Scientist: The target is the purine-binding chemotaxis protein CheW: MAQTPIVESEYLSQLTDIDATLQGERYLGCHLVPNLTVALSVQKITEVLTIPTAAVTPIPRMSPWVMGVYNWRGEVLWVVDLGHLLGLTPWYQQTTSASFHNMLIARTEDATSSTKMGQKMIGLAVGQVQDIETLDPKTKQPASKSIASPELAPFLRGYWLRESGDLLACLDVDAVFSMIAK

The starting antibody Fv, numbered sequentially along each chain, is: VH: QVQLQESGPGLVKPSETLSLTCTVSGGSLEDHLLSWIRQPPGKGLEWIGYIFNENLTKYNPSLKSRVTISVDTAKNQFSLNLNSVTAADTAVYYCARKRANLINPNSPENRLHVWGQGTPVTVSS VL: DIVMTQSPLSLPVTPGEPASMSCRSSQSLLNSYGNNDLDWYLQKPGQSPQLLIYLASNRFSGVSDRFSGSGSGTNFTLKISRVEAEDVGVYYCMQGLTLPFTFGPGTKVDIK

Colleague: The structures and binding changes we discuss are a computational model's predictions, not observations.

Scientist: What happens to binding with light-chain L99V?

Colleague: Predicted binding increases, so this becomes the template for further replacements. In CDR-L3, both leucine and the shorter valine rest against target Glu163. The backbone of light-chain Ser32 gains a hydrogen bond to target Gln130, while heavy-chain Arg99 loses one to target Ser146. That exchange doesn't clearly explain the gain.

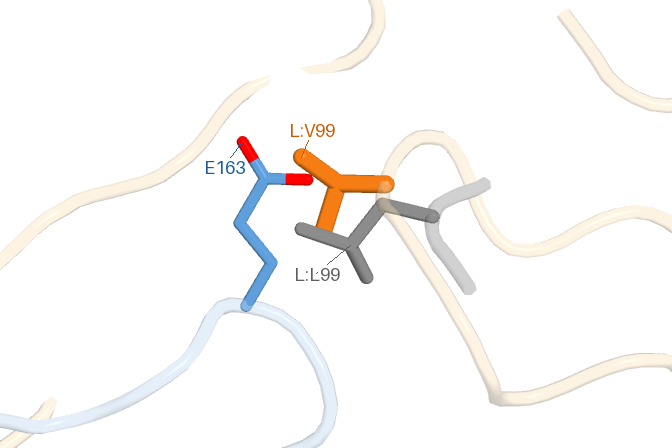
Light-chain L99V beside target Glu163, with the old side chain gray, the new one orange and the target blue. These views use one predicted model apiece and draw its polar contacts as dashes; the text goes by what most predictions agree on, which may be fewer bonds.

Scientist: Pick the word for binding with heavy-chain D31L + light-chain Y33E: stronger or weaker?

Colleague: Neither; it's predicted to be about equal, and the template stays. In CDR-H1, leucine keeps aspartate's contact with target Ile147 but cannot supply its hydrogen bond to Ser146. In CDR-L1, glutamate trades tyrosine's packing against target Asn35, Leu36 and Thr37 for hydrogen bonds to His31, Thr37 and Gln130. Gains and losses may cancel.

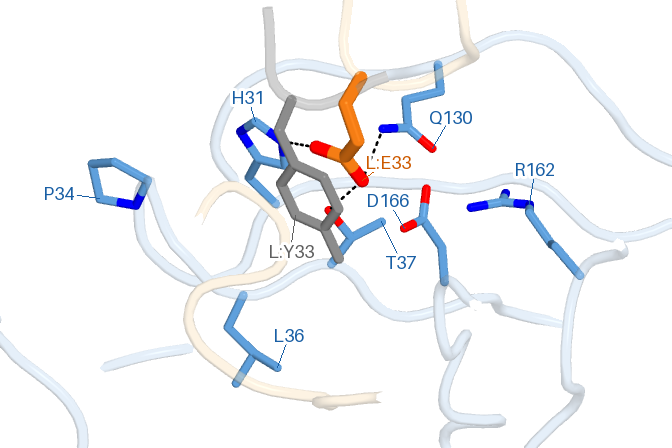
Light-chain Y33E near target His31, Leu36, Thr37 and Gln130.

Scientist: Is the heavy-chain D31N + N53Q variant a weaker or stronger partner?

Colleague: Stronger, the prediction suggests, and both replacements carry forward. Asn31 preserves the hydrogen bond to target Ser146 and the contact with Ile147, without the negative charge. In CDR-H2, Gln53 gives up asparagine's hydrogen bond to target Tyr159 and only grazes Tyr159 and Ile147. Removing a charge beside a hydrophobic patch might help, but neither replacement is tested alone.

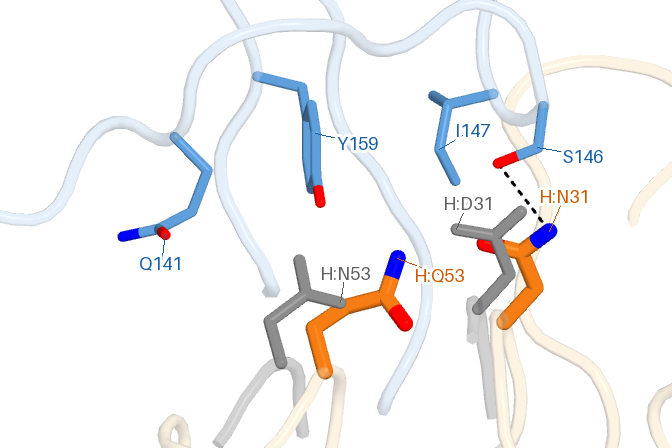
Heavy-chain D31N + N53Q with target Ser146, Ile147 and Tyr159.

Scientist: Tell me if heavy-chain Y50V + F52D compromises binding.

Colleague: Yes, predicted binding is severely compromised, so we keep the template. There, these CDR-H2 rings both lie against target Leu161, and Phe52 also covers target Tyr159 and Leu167. The variant cannot be placed reliably, so its contacts are unknown. Removing both rings and bringing a charge to a hydrophobic surface is plausibly costly.

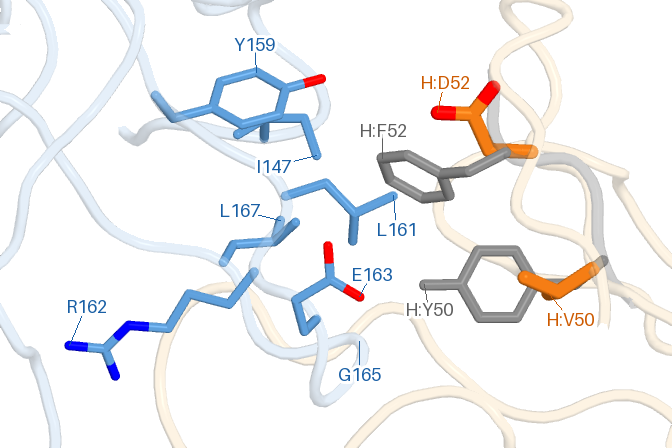
Heavy-chain Y50V + F52D laid onto the template's pose, near target Tyr159, Leu161 and Leu167.

Scientist: Suppose I introduce heavy-chain Y50W. What happens?

Colleague: Modelled binding stays put, as does the template. Tryptophan meets target Gly165 where tyrosine meets Leu161. Heavy-chain Asn31 and Lys98 gain hydrogen bonds to the target backbone, while light-chain Tyr33 leaves target Asn35. A larger ring seems acceptable, without advantage.

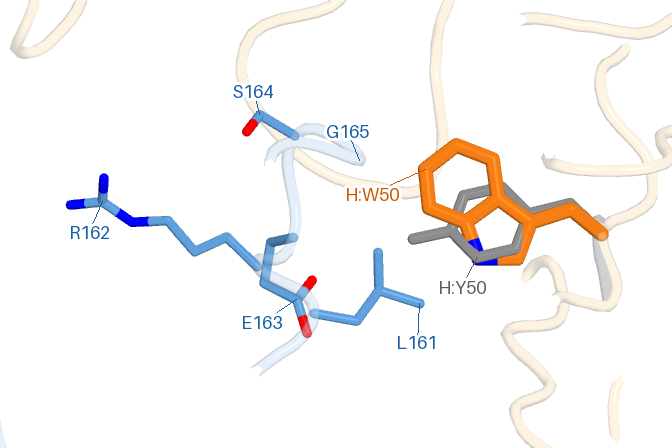
Heavy-chain Y50W beside target Leu161 through Gly165.

Scientist: Stronger or weaker with heavy-chain L102V?

Colleague: About equal in the prediction, so leucine stays. Both side chains at this CDR-H3 position touch target Leu167 and Ala169. Valine exchanges packing against target Ile147 for a bond between their backbones and a contact with Ala148, perhaps compensating for its smaller size.

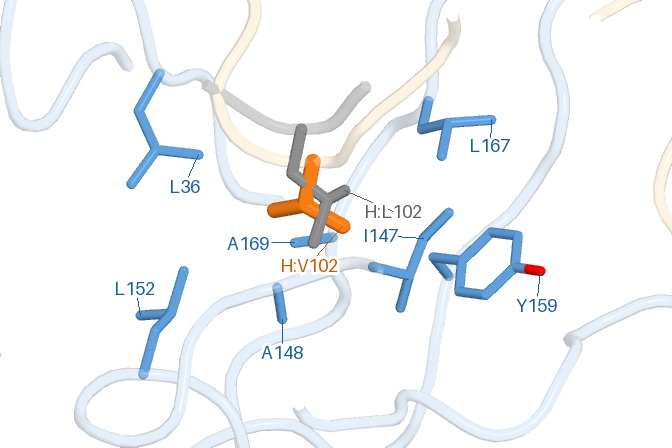
Heavy-chain L102V among target Ile147, Ala148, Leu167 and Ala169.

Scientist: Does heavy-chain L102F + I103N make a weaker or stronger partner?

Colleague: Apparently neither, as modelled, so the template holds. Phenylalanine keeps leucine's contacts and also reaches target Ala148, Leu152, Leu156, Tyr159 and Leu168. Next door, asparagine abandons isoleucine's contact with target Leu36 and hydrogen-bonds to Asn35. Losing that hydrophobic contact could offset the ring's broader coverage.

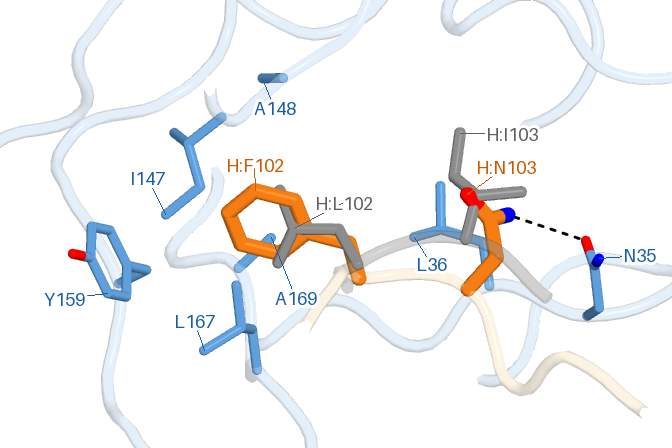
Heavy-chain L102F + I103N with target Asn35, Leu36, Ile147, Tyr159 and Leu167.

Scientist: Does heavy-chain K58R + light-chain S32H compromise binding?

Colleague: It doesn't; it's predicted to strengthen it, giving a new template. In CDR-H2, lysine's salt bridge with target Glu163 gives way to a hydrogen bond from arginine to the backbone of target Leu161. In CDR-L1, histidine loses serine's backbone bond to target Gln130, but keeps the hydrogen bond to Arg162 and also leans against that residue. Heavy-chain Tyr50 shifts from touching target Leu161 to bonding with the Glu163 backbone. The fit along this stretch may improve, though the credit can't be divided.

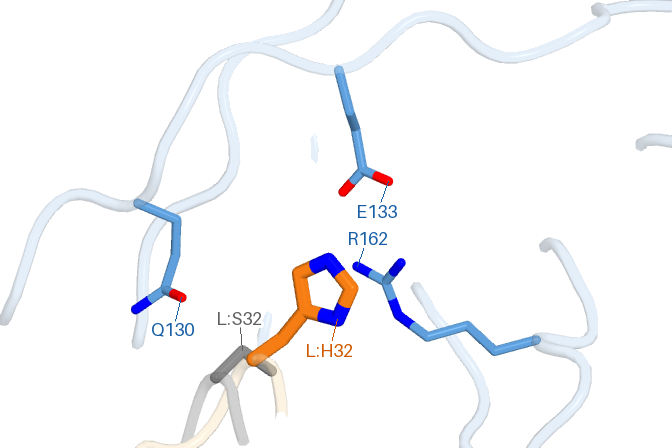
Light-chain S32H near target Gln130, Glu133 and Arg162.

Scientist: What happens if I introduce heavy-chain R58M + A100M?

Colleague: Predicted binding decreases sharply, and neither is kept. Met58 touches target Glu163, but its side chain cannot donate arginine's hydrogen bond to Leu161. In CDR-H3, Met100 contacts target Leu167 just as alanine does, with more bulk. Heavy-chain Glu30 and Asn31 also lose hydrogen bonds to target Ser146. Lost polar bonding, crowding or both could be responsible.

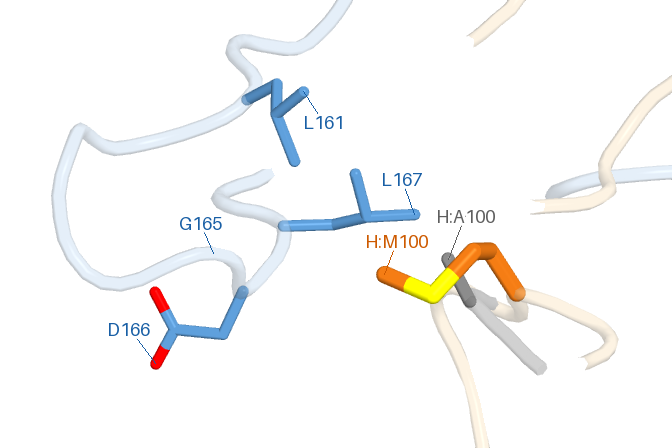
Heavy-chain A100M beside target Leu161, Gly165, Asp166 and Leu167.

Scientist: Which word fits light-chain F101W, stronger or weaker?

Colleague: Neither; computed binding is about equal, so phenylalanine remains. Its ring in CDR-L3 sits against target Glu163 and Ser164. Tryptophan keeps the Ser164 contact and hydrogen-bonds to the Glu163 backbone, while heavy-chain Leu102 loses touch with target Ala148. It looks like an even trade.

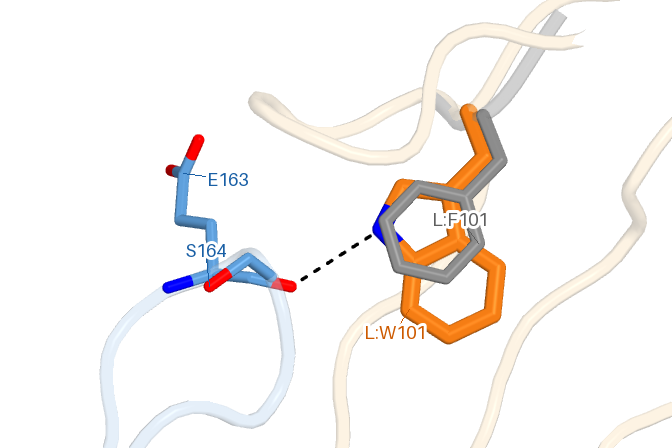
Light-chain F101W with target Glu163 and Ser164.

Scientist: Is light-chain D37N a weaker or stronger partner?

Colleague: Neither, by the prediction, and the template is unchanged. Aspartate and asparagine in CDR-L1 both merely brush target Ser164, so the charge seems to matter little. Heavy-chain Arg58 loses its bond to target Leu161, which suggests that bond alone isn't decisive.

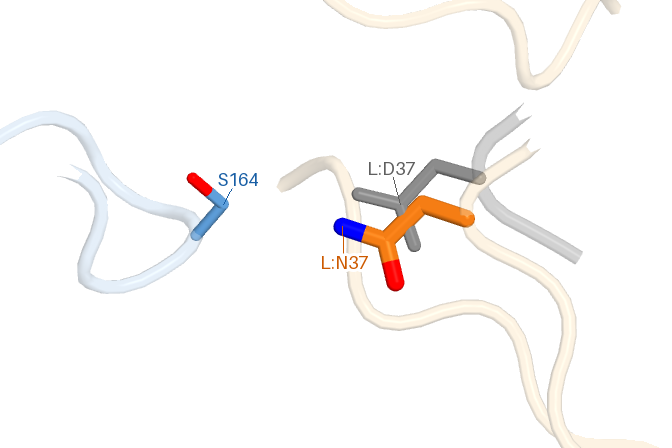
Light-chain D37N near target Ser164.

Scientist: Tell me if heavy-chain P105Q + light-chain Y33L compromises binding.

Colleague: No, predicted binding is intact but no better, so the template stands. In CDR-H3, glutamine swaps proline's contact with target Asn35 for one with Asp166 and a hydrogen bond to the Leu167 backbone. Leucine only skims target His31, Thr37 and Asp166, where tyrosine makes firmer contact. One replacement may compensate for the other.

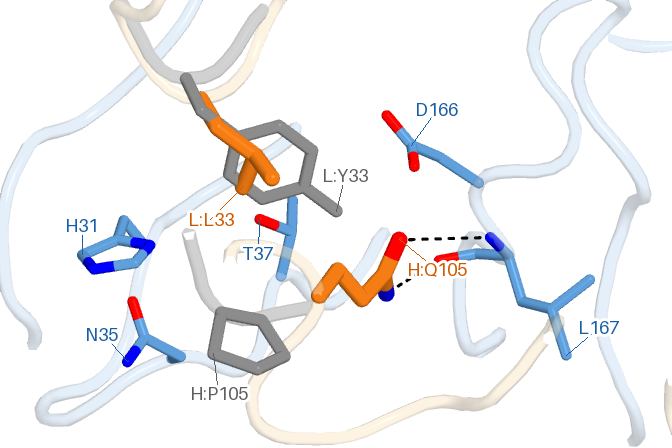
Heavy-chain P105Q + light-chain Y33L with target His31, Asn35, Thr37, Asp166 and Leu167.

Scientist: What does introducing heavy-chain N104A do?

Colleague: Binding is expected to stay put, and the template keeps asparagine. This CDR-H3 residue bonds to target Asn35 backbone to backbone, which alanine does too, so the side-chain amide seems dispensable.

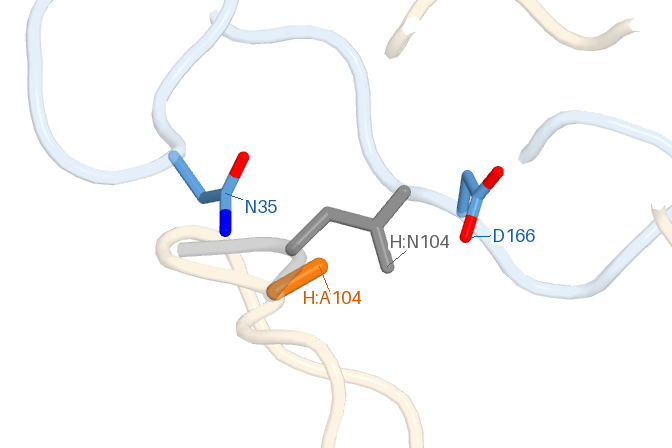
Heavy-chain N104A beside target Asn35 and Asp166.

Scientist: And heavy-chain F52I + N104D: stronger or weaker?

Colleague: Far weaker in the prediction, so both are dropped. Isoleucine scarcely reaches target Leu161, whereas phenylalanine spans Tyr159, Leu161 and Leu167. Asp104 loses the backbone bond to target Asn35 and finds no lasting contact. Since alanine is tolerated there, I suspect the missing ring, but aspartate's charge could also hurt.

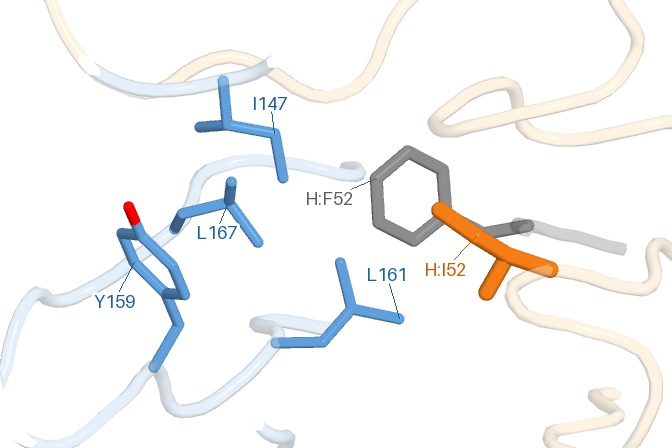
Heavy-chain F52I with target Ile147, Tyr159, Leu161 and Leu167.

Scientist: Which design comes out best overall?

Colleague: The one with heavy-chain D31N + N53Q + K58R and light-chain S32H + L99V. It has a confidently modelled interface and is predicted to bind far better than the start: VH: QVQLQESGPGLVKPSETLSLTCTVSGGSLENHLLSWIRQPPGKGLEWIGYIFQENLTRYNPSLKSRVTISVDTAKNQFSLNLNSVTAADTAVYYCARKRANLINPNSPENRLHVWGQGTPVTVSS VL: DIVMTQSPLSLPVTPGEPASMSCRSSQSLLNHYGNNDLDWYLQKPGQSPQLLIYLASNRFSGVSDRFSGSGSGTNFTLKISRVEAEDVGVYYCMQGLTVPFTFGPGTKVDIK

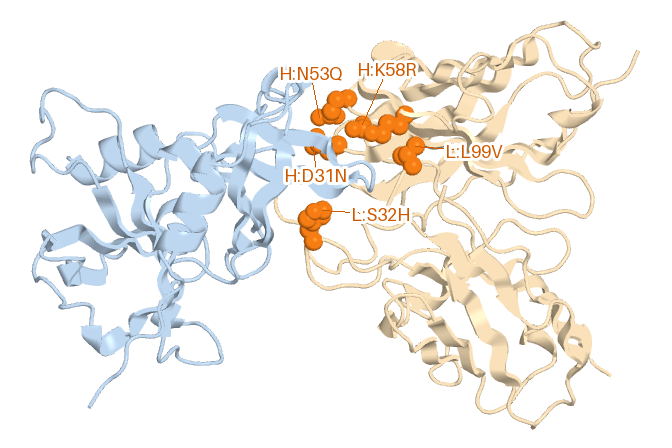
The whole final complex, with the target pale blue, the antibody pale orange and the replaced side chains as orange spheres.

Scientist: So what does this target want from a binder?

Colleague: The predictions favor hydrophobic cover for target Tyr159, Leu161 and Leu167, centred on an aromatic ring at heavy-chain 52. Heavy-chain Leu56 and Ala100 share that patch, along with a hydrophobic residue at 102, whose size seems flexible. Heavy-chain 50 accepts tyrosine or tryptophan.

Around that core, they favor neutral, hydrogen-bonding heavy-chain Asn31 at target Ser146, accompanied by heavy-chain Gln53. Along target Leu161 to Ser164, they favor the hydrogen-bonding pair of heavy-chain Arg58 and light-chain His32, with compact valine at light-chain 99 and either phenylalanine or tryptophan at 101.

They argue against the paired replacements that remove heavy-chain Phe52 while adding an aspartate, and against methionines at heavy-chain 58 and 100 together. Extra contacts alone don't ensure better predicted binding.